# Designing a minibinder against a DUF7832 domain

A phenylalanine in a loop near the target's N terminus is the landmark of this site, which spans both loops and helices. The target is a DUF7832 domain-containing protein from a Gammaproteobacteria bacterium, and the binder is a helical minibinder of 93 residues. Every structure and binding effect described here is computed rather than measured.

Target: MSEPYAHITFGESRNAERLGAFVAWLVTNNLLESVFERTVDNAVARLKMQDMTGPEFLTTVLHGELSPRHLCTEGREFVETYFVSGAFEADYAQCDYKGDNDWVLFDELSPRISAAYRKDEAPVKVETPLQGTRARRTAKIISFPFGRK

Starting binder: SRELAAAFFEVLEAHREELGRFPSATAKRLFEEQEENARRIGRGLLSDEEIEASLEEMLEAIDAMPESERRAKRALGAFLVDLLTVFYGALHQ

The two are predicted to dock like this:
Amino acid sequence: MSEPYAHITFGESRNAERLGAFVAWLVTNNLLESVFERTVDNAVARLKMQDMTGPEFLTTVLHGELSPRHLCTEGREFVETYFVSGAFEADYAQCDYKGDNDWVLFDELSPRISAAYRKDEAPVKVETPLQGTRARRTAKIISFPFGRK
Amino acid sequence: SRELAAAFFEVLEAHREELGRFPSATAKRLFEEQEENARRIGRGLLSDEEIEASLEEMLEAIDAMPESERRAKRALGAFLVDLLTVFYGALHQ
Repeated sequence: MSEPYAHITFGESRNAERLGAFVAWLVTNNLLESVFERTVDNAVARLKMQDMTGPEFLTTVLHGELSPRHLCTEGREFVETYFVSGAFEADYAQCDYKGDNDWVLFDELSPRISAAYRKDEAPVKVETPLQGTRARRTAKIISFPFGRK
Repeated sequence: SRELAAAFFEVLEAHREELGRFPSATAKRLFEEQEENARRIGRGLLSDEEIEASLEEMLEAIDAMPESERRAKRALGAFLVDLLTVFYGALHQ
């Protein structure tokens, strides 16, 4: 059996909320293992449409734990660098939002996680020197505020 | 265990008012079932497998609720997530 990266911990305040937010980020950034993702594709779709919350996914789909078997190679590498090092806890500690709305927490936390992920991807494979053309300004922020079905 | 039962009762009390705002026969039944489960947990009468099965049955019952009960369904979902959080937190300790 694989050793989990994290699990819900009894008695720790907001443990499921912050771990759930990280799980939501991993899912929305397509870092699940492909066979597992197909097995739970309905739940993945609901989470991406915000019909299901990160804590809900963590508890009902992942049974309270995040494990290597849930993630693709790139996801495992990121979690083992970013999450296991304590950098996620530091980023969470900087969030100002103290309420119980999971998607508000996600919106504040997500840019921090994404910045860490881009840094972890770093070495640039190819750089073209360019002189100020703004090549693409599409952000792929996808939000589906309507509920399930 | 006694600690798990106490945590279940805390979740029950935290959700009692909100669930009462959206009358539903299903919500009333599921809440009462988890009250009884909390009592049985405190008496050592339920295994971890039996507790998990009850929570999975609750999930199935919520998923089966009609759209006309959408508000009660959402409130029950939040209640279930808190019960599962307590349960899995205790299970992994």

Each variant makes one or more swaps in the parent sequence, the best binder so far.

## The phenylalanine loop and binder helix 4

Say what A90S does to the interaction with the target.

Prediction: It loosens the interaction greatly. In the parent sequence, A90 on helix 4 rests against target F10. With serine there, the binder cannot be placed reliably. A hydroxyl may be a poor match for that nonpolar ring.

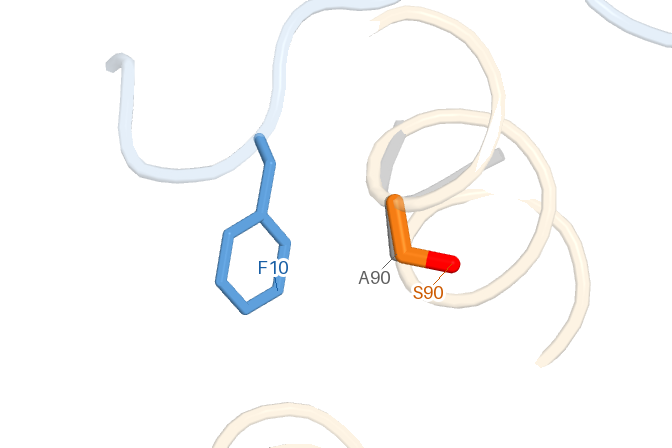
A90S laid onto the parent's pose beside target F10, with the old side chain gray, the new one orange and the target blue. Only one of the repeated predictions is pictured each time, with dashes for its possible hydrogen bonds; the text goes by what most predictions agree on, which may be fewer bonds.

Quick sanity check on V81M with T85Y: gain, loss, or wash?

Prediction: A heavy loss. On helix 4, V81 meets target P55 and E56, while T85 meets target I8 and A16. The variant has no dependable binding arrangement. Both replacements are larger, so crowding is plausible, but neither can be blamed alone.

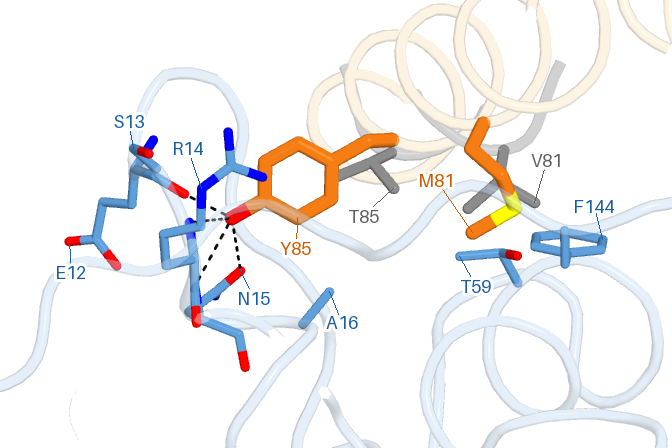
T85Y and V81M, with target E12 through A16, T59 and F144.

Would A7S disrupt binding to the target?

Prediction: Yes, severely. A7 on helix 1 only grazes target F10. Serine makes fuller contact, and the binder shifts. Pressing a polar group against the ring may cost more than the contact repays.

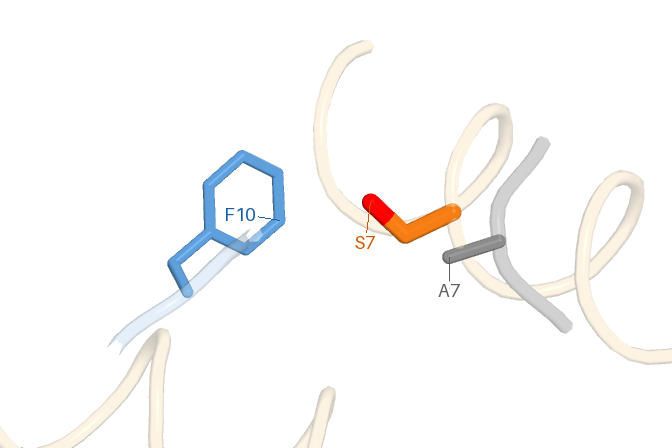
A7S beside target F10.

## Helices 3 and 4 and the target's threonine pair

Is L59G with Y88A a neutral change as far as binding goes?

Prediction: No, it is highly detrimental. L59 on helix 3 leans on target T60. Y88 on helix 4 covers target H63 and G64 and hydrogen-bonds to the histidine. With both side chains cut back, the binder's placement becomes uncertain. Lost packing is a likely cause, and glycine may also weaken helix 3.

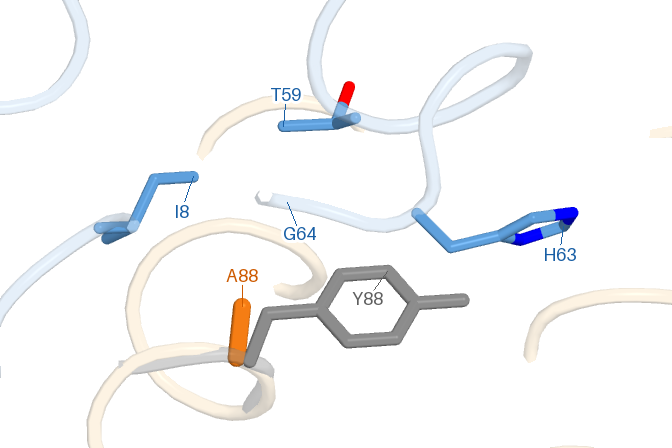
Y88A laid onto the parent's pose, with target I8, T59, H63 and G64.

Should K73R go into the affinity-maturation round?

Prediction: Yes; it seems to boost binding. This helix 4 position keeps its positive charge, and neither side chain touches the target consistently, so the contacts do not explain the gain. K73R joins the parent sequence.

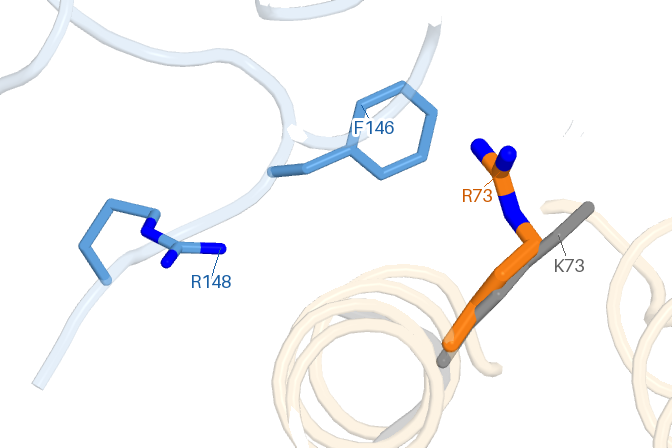
K73R, with target F146 and R148.

What happens to binding when the binder carries L84V and Y88N?

Prediction: Binding probably deteriorates sharply. L84 on helix 4 lies across target T59 and T60, near Y88's contacts with target H63 and G64. No convincing complex emerges for the variant. The shorter side chains may fail to reach this surface, though their effects cannot be separated.

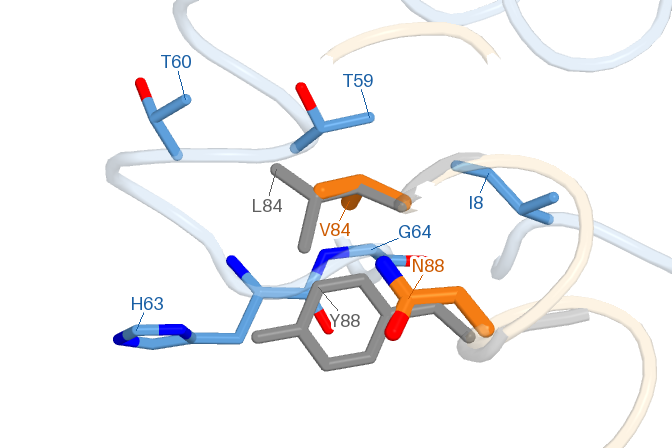
Y88N and L84V laid onto the parent's pose, with target I8, T59, T60, H63 and G64.

What does L84R do to the interaction?

Prediction: It loosens it drastically. Arginine still lies against target T59 and T60, but the binder moves, and its E3 loses contact with target F10. The threonines' methyl groups probably suit leucine better than a long, charged side chain.

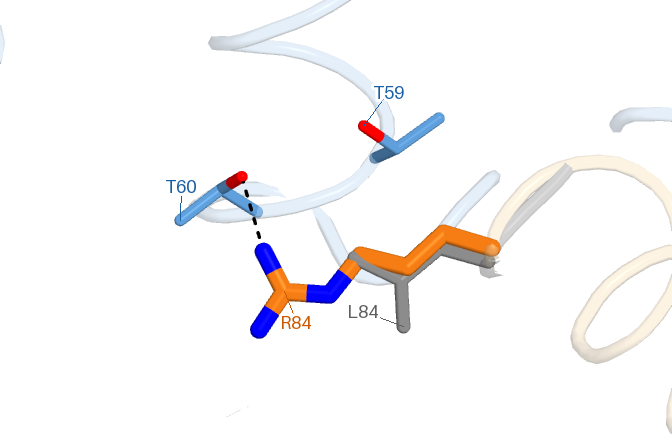
L84R beside target T59 and T60.

## The middle of helix 4 and its surroundings

Take D48P with G77S: gain, loss, or wash?

Prediction: Gain. Binder position 48, in helix 3, has no lasting target contact before or after. On helix 4, serine adds a light touch on target E56 that glycine lacks. Proline can suit the start of a helix, and replacing glycine limits backbone flexibility, so either swap might steady the fold. Both are carried forward.

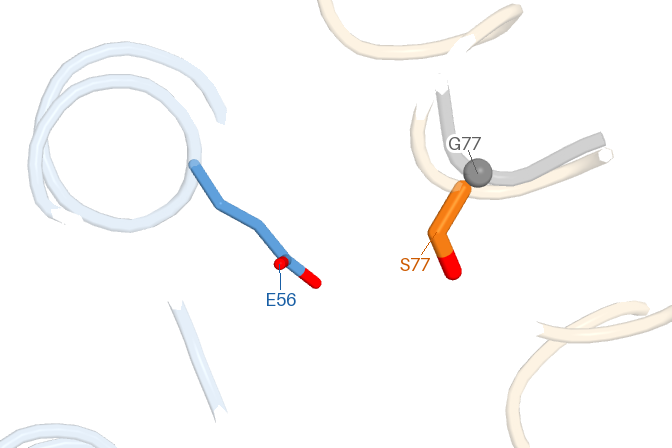
G77S beside target E56.

Would R43E, E52A and T85S together disrupt binding?

Prediction: No, they enhance it. Binder position 43, on helix 2, stays out of steady contact, and E52A on helix 3 gives up a faint touch on target H63. Position 85 trades target A16 for I8 as the binder shifts, and Y88 loses its hydrogen bond to target H63. The smaller serine may let helix 4 settle differently, but the credit belongs to the set. All three enter the parent sequence.

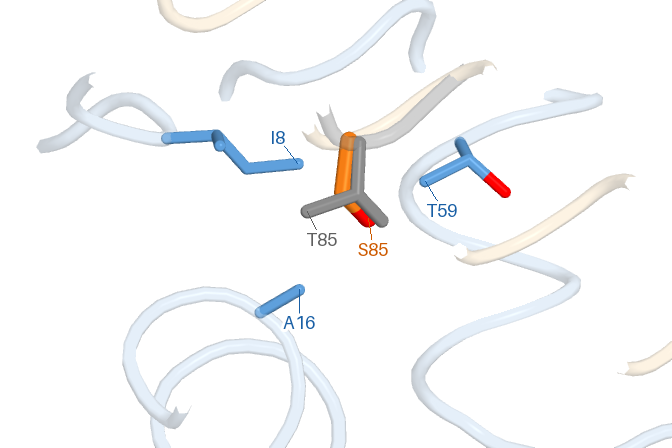
T85S, with target I8, A16 and T59.

## Around target T60 and H63

Is L59A neutral for binding?

Prediction: No, it is detrimental. Alanine loses leucine's contact with target T60, suggesting that nonpolar reach matters here. Binder R73 also comes close to target R46, a potentially repulsive pairing. Y88 regains its hydrogen bond to target H63, yet the variant still falls behind.

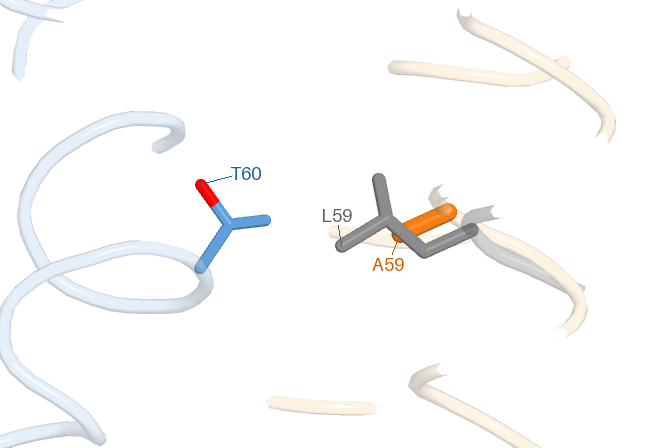
L59A beside target T60.

Should Y88Q with Q93I go forward for affinity maturation?

Prediction: No; the pair seems to undermine binding. In the parent sequence, Y88 covers target T59, H63 and G64, and the terminal Q93 rests on target F10. The variant docks differently, with I93 just brushing target S13. Q88 now hydrogen-bonds to the target backbone at T9, F10, E12, N15 and A16, lies against E12 and N15, and pairs backbone to backbone with R14. These new bonds apparently do not make up for the original fit.

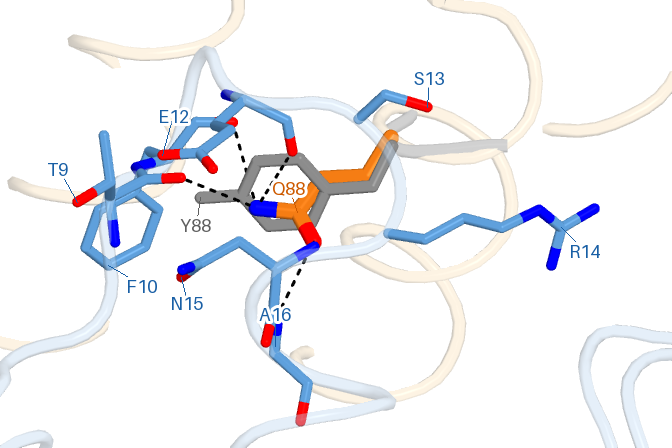
Y88Q, with the parent laid onto the new pose, among target T9, F10 and E12 through A16.

## The target loop from H7 to F10

What happens to binding with E3S and G89E?

Prediction: It probably stays level. On helix 1, serine drops E3's contact with target F10. On helix 4, G89 only skims target I8, T9 and F10, whereas glutamate presses on T9 and F10 and hydrogen-bonds to the F10 backbone. As the binder shifts, its V11 and D82 meet F10 while A7, A90 and Q93 let go, and its D63 forms a salt bridge with target R46. Gains and losses appear to cancel, and the parent sequence is kept.

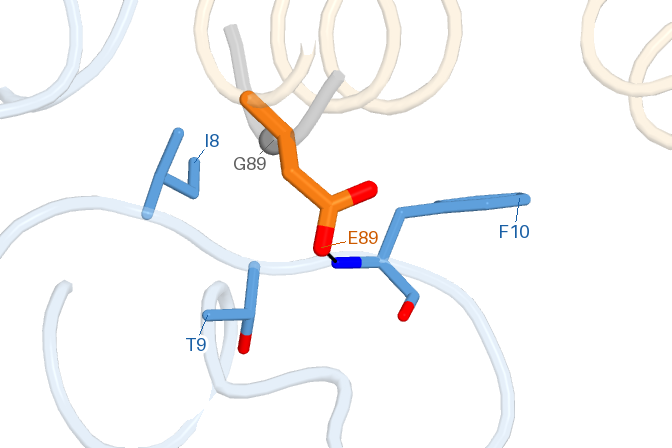
G89E, with target I8, T9 and F10.

Say what L84E, S85F and G89A do to the interaction.

Prediction: They loosen it greatly. Binder position 84 moves from target T59 to T60. F85 reaches beyond serine's partner, target I8, to F10 and A16, and A89 sits more fully on target I8, T9 and F10. The binder shifts, pulling its E3 and A7 off target F10 and its L59 off target T60. Added bulk may displace the helices, and the charge at 84 may contribute.

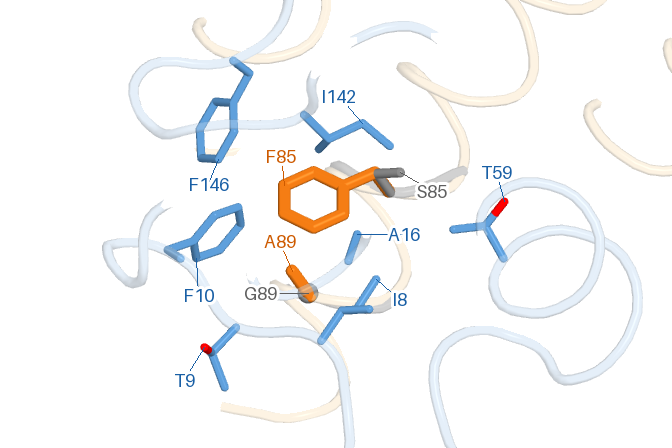
S85F and G89A, with the parent laid onto the new pose, among target I8, T9, F10, A16, T59, I142 and F146.

Quick check on E57D, G89A and H92R: gain, loss, or wash?

Prediction: A large loss. Binder position 57, on helix 3, makes no sustained contact either way. A89 again presses on target I8, T9 and F10, and the binder shifts. On helix 4, R92 keeps histidine's contact with target H7 and adds a salt bridge to target E65. These contacts do not explain the loss. G89A appears in both this variant and the previous one, but it is not isolated, and the larger glutamate is tolerated alongside E3S.

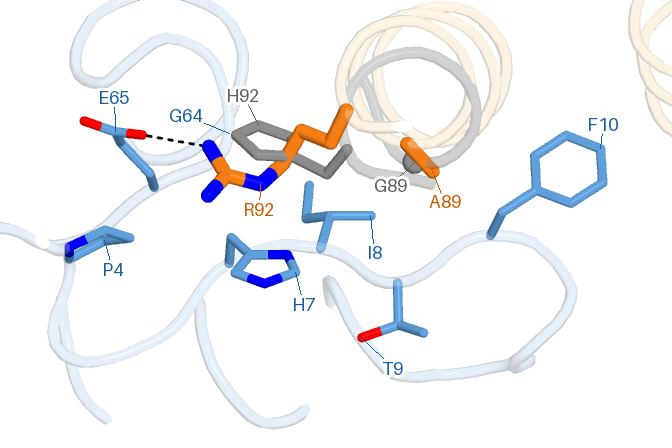
H92R and G89A, with target P4, H7 through F10, G64 and E65.

Would S85N disrupt binding?

Prediction: Yes, badly. Serine sits against target I8, while asparagine leaves it for target A16, touching that residue and hydrogen-bonding to its backbone. The larger amide probably fits this spot less well than serine or threonine, despite the new bond.

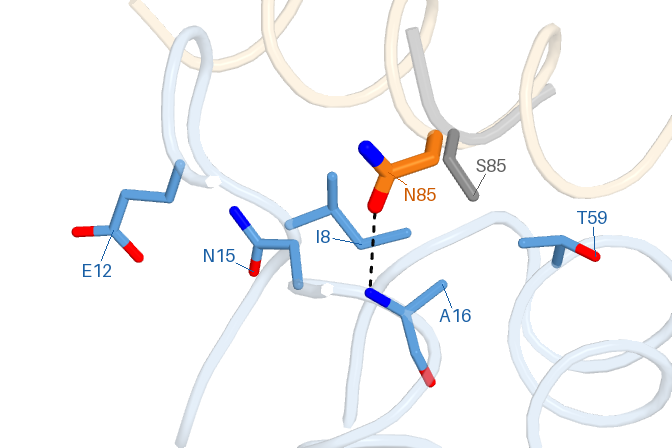
S85N, with target I8, E12, N15, A16 and T59.

## The interface as a whole

The best design carries R43E, D48P, E52A, K73R, G77S and T85S. It is predicted to bind far better than the start, and its interface is modelled with confidence.

Final binder: SRELAAAFFEVLEAHREELGRFPSATAKRLFEEQEENARRIGEGLLSPEEIAASLEEMLEAIDAMPESERRARRALSAFLVDLLSVFYGALHQ

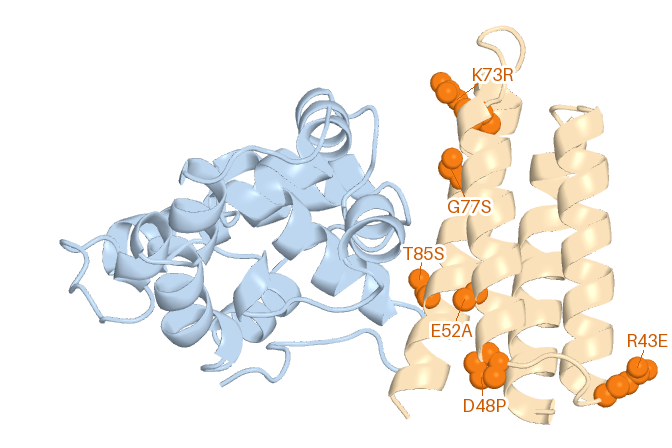
The final complex, with the target pale blue, the binder pale orange and side chains that differ from the start as orange spheres.

So what does this target want? The predictions favor surrounding target F10 with binder E3, A7, A90 and Q93. Positions 7 and 90 do best small and nonpolar, since serine at either is costly. On the target's helical surface, they favor aliphatic side chains: binder L59 on T60, V81 on P55 and E56, and L84 on T59. They also favor keeping the aromatic Y88 over target T59, H63 and G64, and H92 on target H7, although positions 81, 88 and 92 change only alongside other swaps. Position 85 appears to need a small side chain, such as serine, beside target I8.

The predictions argue against shortening L59, charging position 84 or placing a bulky side chain at 85. They favor preserving this packing while exploring positions outside it, and they do not reliably reward an extra hydrogen bond or salt bridge.